User: What is the target, and where does the binder sit on it?

Reply: It is an AAA domain-containing protein from Nitrosomonas communis, possibly just one domain of it. The site is mostly helical, with exposed aromatic and aliphatic side chains bordered by charged ones.

User: The target sequence is: MKRLILVVGRSGQGKSYLARFLSFGHSFAALSVDEVYLDFVRTHCPMLYFDALNLYISPHYHAILKNRDHSMTHLGRDFVHEWLRYLATKILGLISLHDNVVVEGCLLDHCANEFQSAMASFGQVFVVSVVKQRYFLNDHELSMESVATLGLGMQEGV

The starting minibinder is: MDESLIALADRLAALVRAVQRLDISDREARRRLLREFRETLKEFKKALRAVRDSGNTPEELRKLRSLRRSFIRLFRRFFRSIRDHDRRR

Co-folded model of the target and the binder:
Amino acid sequence: MKRLILVVGRSGQGKSYLARFLSFGHSFAALSVDEVYLDFVRTHCPMLYFDALNLYISPHYHAILKNRDHSMTHLGRDFVHEWLRYLATKILGLISLHDNVVVEGCLLDHCANEFQSAMASFGQVFVVSVVKQRYFLNDHELSMESVATLGLGMQEGV
Amino acid sequence: MDESLIALADRLAALVRAVQRLDISDREARRRLLREFRETLKEFKKALRAVRDSGNTPEELRKLRSLRRSFIRLFRRFFRSIRDHDRRR
């Protein structure tokens, strides 16, 4: 059975560190939503590429973005729908090739539950929140090792 | 859209990905990345000269300066990461 872990949380909280732990230690295929967004705007809306790159790089933009609408509704409904379709296509592509997929990014914060519901037919989907290097599933704190074993049953002789 | 400006943005995007994926204990990877920073700086210098010589639009100059600021911020982050790691031993 396939596993998809969606890692959400504000920038700088430790999402990419968890994704690397899963990738290097537990053979997860990892996808950075920020990198997907850069690829999306480079090809679909080059006018935004420079702004997106500046936000991606700057630690000061993370502090500035704390009050910003990460749903990107200020860019228009069609843009948001095209972006979410593009992201969904990339995630489904990884799921088709890999049993264990981790996707991380703050741009998921506003759509993770919708993606969880939409992708439930392809496997088990978990939404893990990261706050200050602490990891939560449905308000239950987990270690990184516990995240890596989500959806794996206890050994019972079978 | 200025093709040289897009090329600089592409190089900077590649640098960002490389910094994020860097195993800071891998000294050869650190050296390779430092070389890429140096080459990218040369490209910024070339682009700034080209803008000065051609009388480009204020918008193109703003974007170039913005990319250069982001490049400098990224380099400071990379250098700080190396110093912090090396101090821990």

How do they meet?

Reply: All the structures and binding effects here come from computer prediction, not laboratory measurement. The binder's first helix lies along target Tyr49, Phe50, Leu53, Tyr56 and Ile57, with salt bridges to Glu35, Asp39 and Arg42. Its third helix hydrogen-bonds to target Asn54 and the Ile57 backbone. Each design modifies the template, meaning the best binder so far.

User: Do the binder replacements Glu3Asp, Ser4Gln and Ile6Leu push affinity up or down?

Reply: Neither way, by the prediction, so the template stays. Binder positions 3 and 4 remain off the interface. Leu6 rests against target Arg42, Tyr49 and Phe50, where isoleucine only grazes Arg42 and Phe50, but binder Lys63 leaves Phe50.

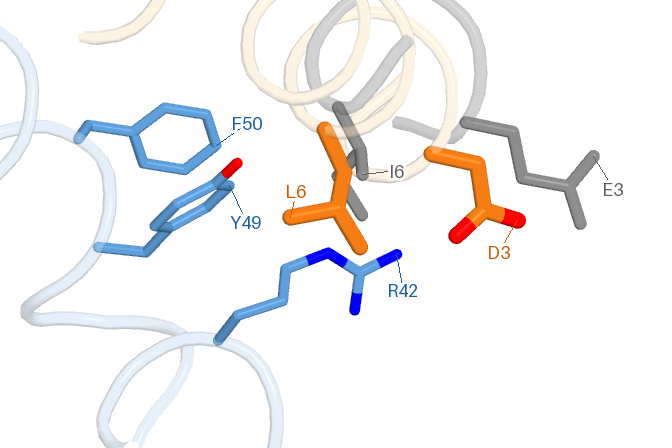
Ile6Leu and Glu3Asp with target Arg42, Tyr49 and Phe50; old side chains are gray, new ones orange and target residues blue. Each close-up shows one of several predicted models, with close polar atoms joined by dashes; only those that persist from model to model count as bonds in the text.

User: True or false: the design with Ala9Phe, Leu12Glu and Arg73Leu binds less tightly than the template.

Reply: True, it is predicted to bind far less tightly, and is dropped. It has no reliable placement, so only the old contacts offer clues. Binder Ala9 sits against target Tyr49 and Phe50, where phenylalanine may not fit, and Glu12 would bring charge to the greasy target Leu53 and Ile57. Binder Arg73 only brushes target Ser58.

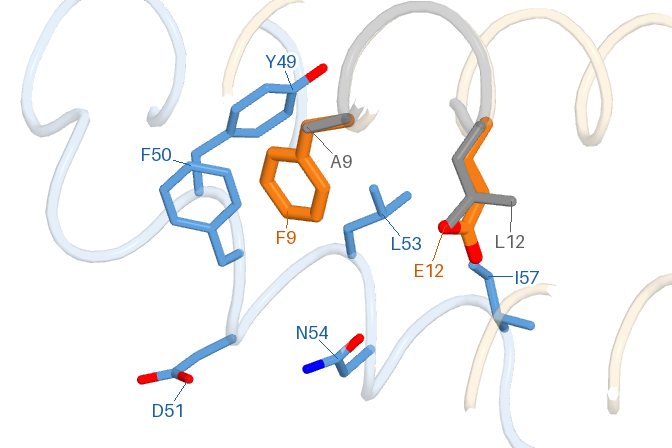
Ala9Phe and Leu12Glu laid onto the template's pose, near target Tyr49, Phe50, Leu53 and Ile57.

User: Is the design with Leu5Met, Val16Phe and Ser70Thr an improvement?

Reply: Yes, a predicted improvement, and it becomes the template. Each position keeps its target partners: Met5 has Phe50, Phe16 has Tyr56 and Ile57, and Thr70 touches Ile57 while its hydroxyl preserves the hydrogen bond to Asn54. Binder Leu67 gains target Leu53, while binder Arg21 loses its salt bridge to Glu35. These contacts don't single out a cause.

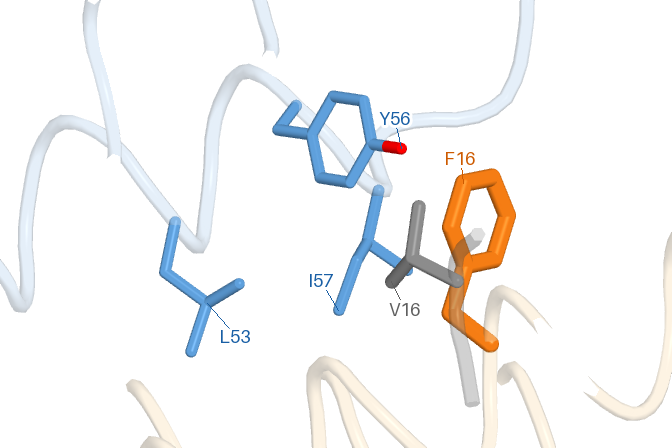
Val16Phe beside target Leu53, Tyr56 and Ile57.

User: Which way do Ile6Phe, Ala13Phe and Glu28Arg move affinity?

Reply: Up, in the model, and all are carried forward. Binder Ile6 and Ala13 hardly reach the target, whereas Phe6 lies against its Arg42, Pro46, Tyr49 and Phe50, and Phe13 against its Glu35, Leu38 and Leu53. The rings probably bury surface that the smaller side chains leave open. Binder position 28 stays clear of the target.

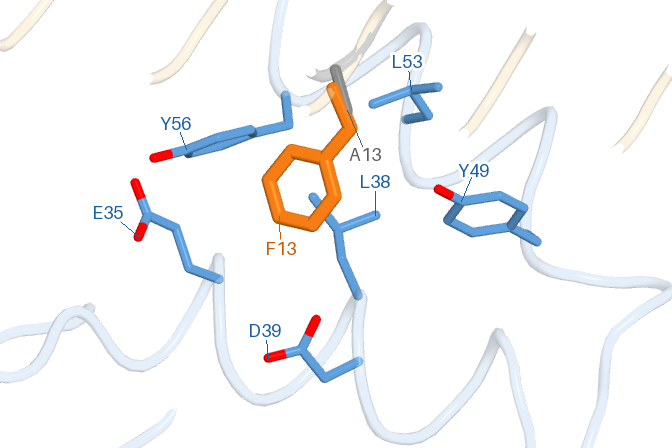
Ala13Phe among target Glu35, Leu38, Asp39, Tyr49, Leu53 and Tyr56.

User: True or false: Phe16His, Gln20Asp and Arg77Lys together loosen binding.

Reply: True, computed binding is weaker, so the template stands. Binder His16 still meets target Tyr56 and Ile57, but is more polar. Binder Asp20, replacing a glutamine with little contact, forms a salt bridge with the target's Arg20 yet sits near the target's Glu35, which may repel it. Binder Lys77 loses arginine's contacts with target Pro59 and the Ile57 backbone.

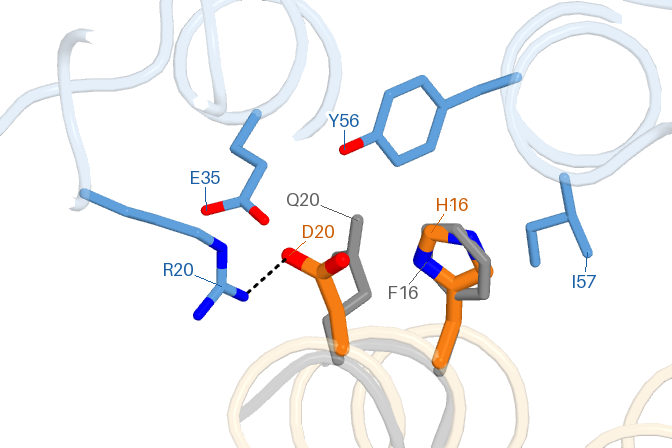
Phe16His and Gln20Asp with target Arg20, Glu35, Tyr56 and Ile57.

User: Do Met1Pro, Phe6Ser and Leu12Met improve on the template?

Reply: No, the prediction is a large step backward, with no trustworthy binding arrangement. Serine is too small to replace binder Phe6's ring across target Arg42, Pro46, Tyr49 and Phe50, a plausible cause. Flexible Met12 might also fit target Leu53 and Ile57 less well than leucine. Binder Met1 has no lasting contact in the template.

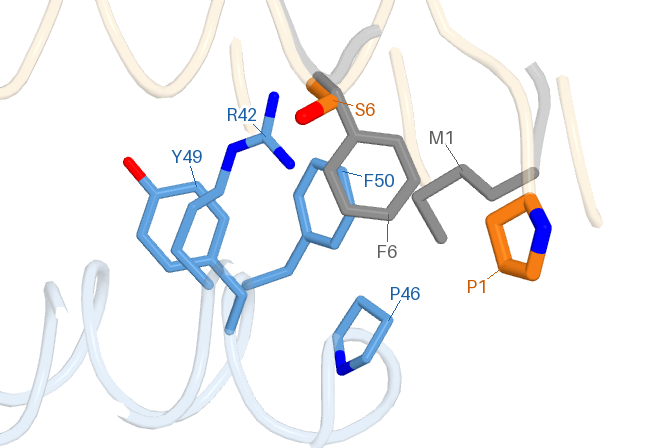
Phe6Ser and Met1Pro laid onto the template's pose, with target Arg42, Pro46, Tyr49 and Phe50.

User: What is your view of Phe16Ala with Gln20Lys: affinity up or down?

Reply: Predicted affinity goes up, making this the template. Binder Ala16 still touches target Tyr56 and Ile57, so a ring seems unnecessary there. Where glutamine only skims the target, binder Lys20 lies along Tyr56 and hydrogen-bonds to its backbone. The smaller neighbor may give lysine room, though the two effects can't be separated.

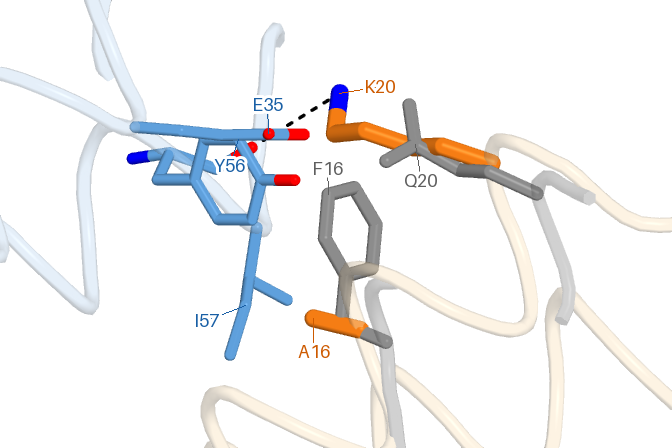
Phe16Ala and Gln20Lys near target Glu35, Tyr56 and Ile57.

User: True or false: the design with Phe13Met and Arg17Gly holds the target less tightly.

Reply: True, much less tightly in the model, and neither is kept. Binder Met13 retains target Glu35, Leu38 and Leu53 but loses Tyr56, and binder Lys20 no longer lies along that tyrosine. Gly17 removes the positive side chain resting on target Glu35, and glycine also tends to destabilize helices.

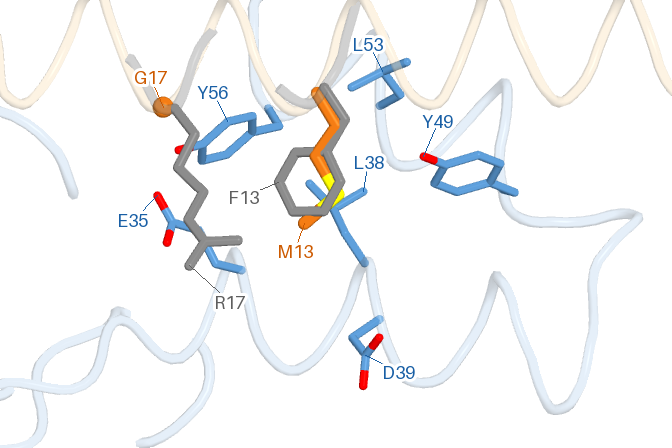
Phe13Met and Arg17Gly with target Glu35, Leu38, Leu53 and Tyr56.

User: Is the combination of Ala16Ile, Arg21Asn and Arg77Leu an improvement?

Reply: No, it is expected to bind far worse, and is set aside. Binder Asn21 loses the template's salt bridge to target Glu35, and Leu77's side chain cannot hydrogen-bond to the target Ile57 backbone. Binder Ile16 keeps alanine's partners, but Leu12 comes away from target Leu53 and Ile57, suggesting that the helix sits differently.

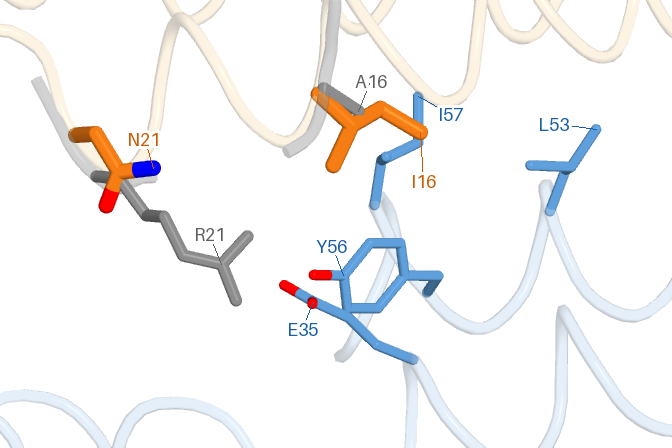
Ala16Ile and Arg21Asn with target Glu35, Leu53, Tyr56 and Ile57.

User: Do Phe6Trp, Arg17Tyr and Leu67Val raise or lower affinity?

Reply: They lower predicted affinity sharply, so the template is unchanged. Binder Trp6 keeps target Arg42, Pro46 and Tyr49 but loses Phe50. Binder Tyr17 touches target Glu35 without arginine's complementary charge, and Val67 stays on Phe50. Despite new polar contacts from the third helix, binder Leu12 loses target Ile57, and Phe13 loses Glu35 and Leu53. The bulkier tryptophan may be displacing the first helix.

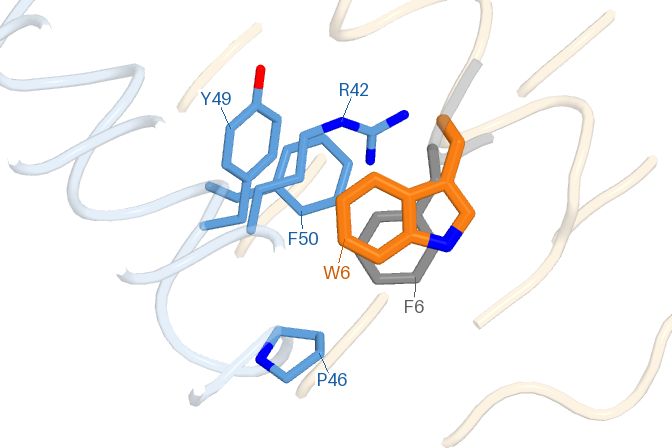
Phe6Trp against target Arg42, Pro46, Tyr49 and Phe50.

User: True or false: Met1Leu, Glu3Leu and Leu12Lys weaken binding.

Reply: True, the predicted loss is large, and the model cannot place this binder with confidence. The template stays. Binder positions 1 and 3 have no stable contacts to lose, so suspicion falls on Lys12, which would put a charge against the hydrophobic target Leu53 and Ile57.

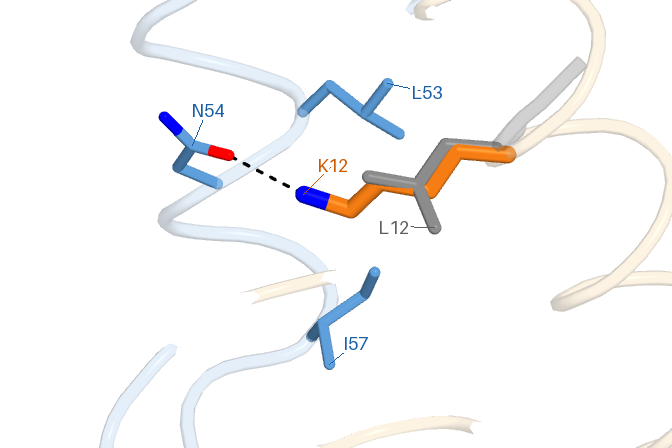
Leu12Lys beside target Leu53, Asn54 and Ile57.

User: Does the design with Asp10Glu, Arg17Glu and Lys20Phe beat the template?

Reply: No, it is a major predicted setback, without a dependable docked structure. Binder Asp10 forms a salt bridge with target Arg42 and a hydrogen bond with Tyr49, geometry that longer glutamate may disturb. Glu17 would face the like-charged target Glu35, and Phe20 lacks lysine's amine for bonding to the target Tyr56 backbone.

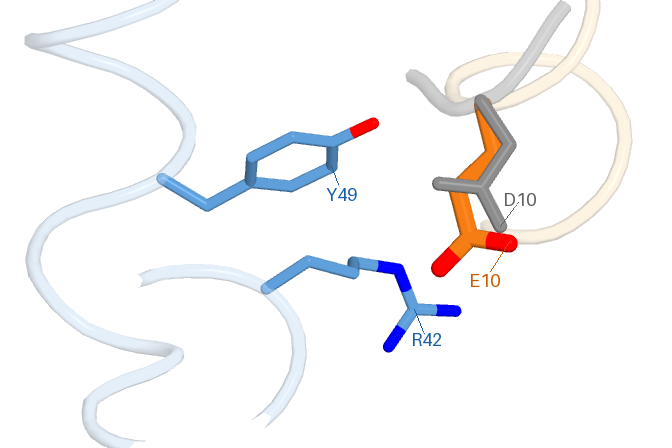
Asp10Glu laid onto the template's pose, beside target Arg42 and Tyr49.

User: Does affinity rise or fall with Met5Ala, Leu12Ile and Leu74Phe?

Reply: It is predicted to rise, and this becomes the template. The replacements stay nonpolar and keep their target partners: Phe50 for Ala5, Leu53 and Ile57 for Ile12, and Ile57 for Phe74. Meanwhile, binder Lys20 moves from target Tyr56 to hydrogen-bond with Ser32 and form salt bridges with Glu35 and Glu104. Snugger packing or that shift could contribute.

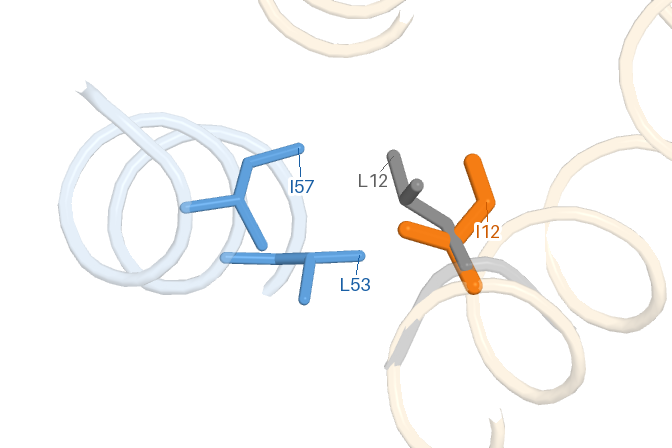
Leu12Ile against target Leu53 and Ile57.

User: True or false: the design with Leu67Met and Arg77Leu binds less tightly.

Reply: False, modelled binding is roughly equal, so the template remains. Binder Met67 keeps target Leu53 and trades Asn54 for Phe50. Binder Leu77 keeps target Pro59 but loses the hydrogen bond to Ile57, and Lys20 returns to Tyr56, giving up its salt bridges. Those polar links appear dispensable or compensated here.

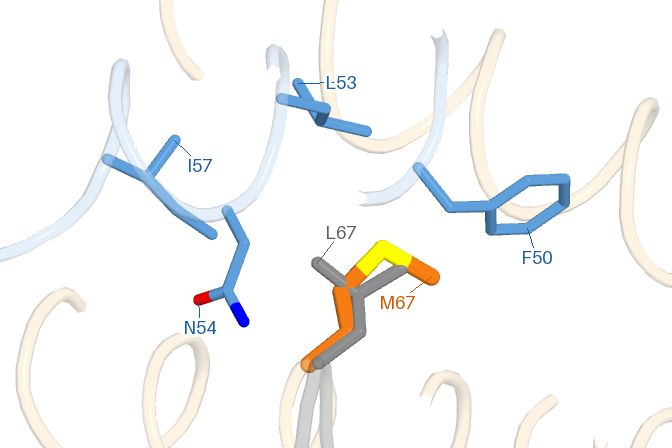
Leu67Met with target Phe50, Leu53, Asn54 and Ile57.

User: Are Ala9Trp, Asp10Ile and Lys20Asn an improvement?

Reply: No, they are predicted to be far worse, leaving no credible bound position. Binder Trp9 probably crowds target Tyr49 and Phe50. Ile10 cannot make aspartate's polar bonds with target Arg42 and Tyr49, and short, neutral Asn20 cannot form lysine's salt bridges with target Glu35 and Glu104.

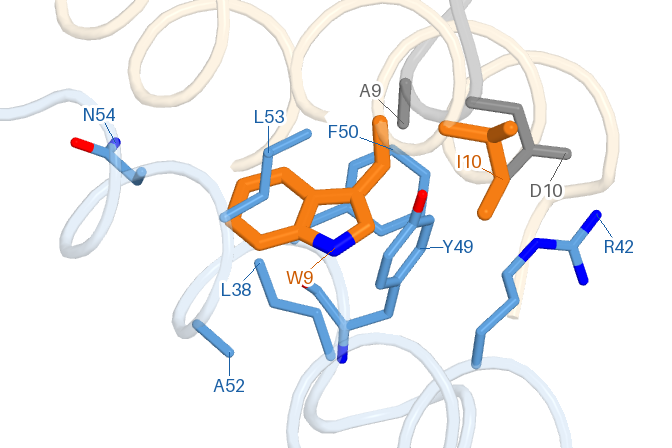
Ala9Trp and Asp10Ile laid onto the template's pose, near target Arg42, Tyr49, Phe50 and Leu53.

User: Which design is best overall?

Reply: The current template, which carries Leu5Ala, Ile6Phe, Leu12Ile, Ala13Phe, Val16Ala, Gln20Lys, Glu28Arg, Ser70Thr and Leu74Phe relative to the start. It is predicted to bind far better, with a confidently modelled interface.

Its sequence is: MDESAFALADRIFALARAVKRLDISDRRARRRLLREFRETLKEFKKALRAVRDSGNTPEELRKLRSLRRTFIRFFRRFFRSIRDHDRRR

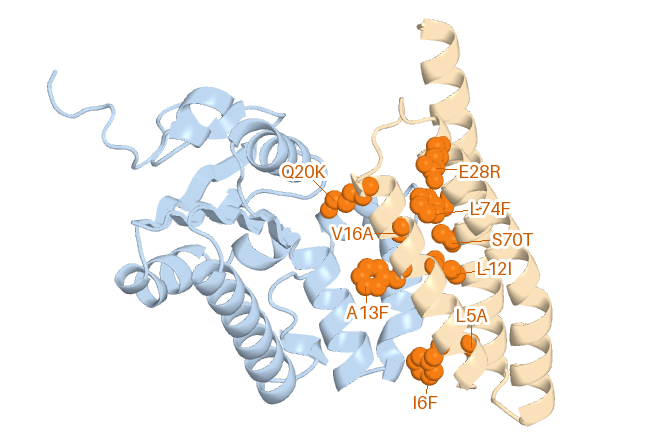
The final complex, target pale blue and binder pale orange, with side chains that differ from the start as orange spheres.

User: What does this target want from a binder?

Reply: The predictions favor nonpolar cover over target Tyr49, Phe50, Leu53, Tyr56 and Ile57. On the binder, that means phenylalanine at 6 and 13, small alanine at 9, leucine or isoleucine at 12, and a hydrophobic residue at 74, with alanine sufficient at 5 and 16.

Around that patch, they favor binder Asp10 facing target Arg42 and Tyr49, positive side chains at 17, 20 and 21 toward target Glu35, and a hydroxyl at 70 for target Asn54.

They disfavor charge at binder position 12, bulky rings at 9, serine or tryptophan at 6, and acids near target Glu35. Because the replacements come in groups, each single-position preference remains an inference.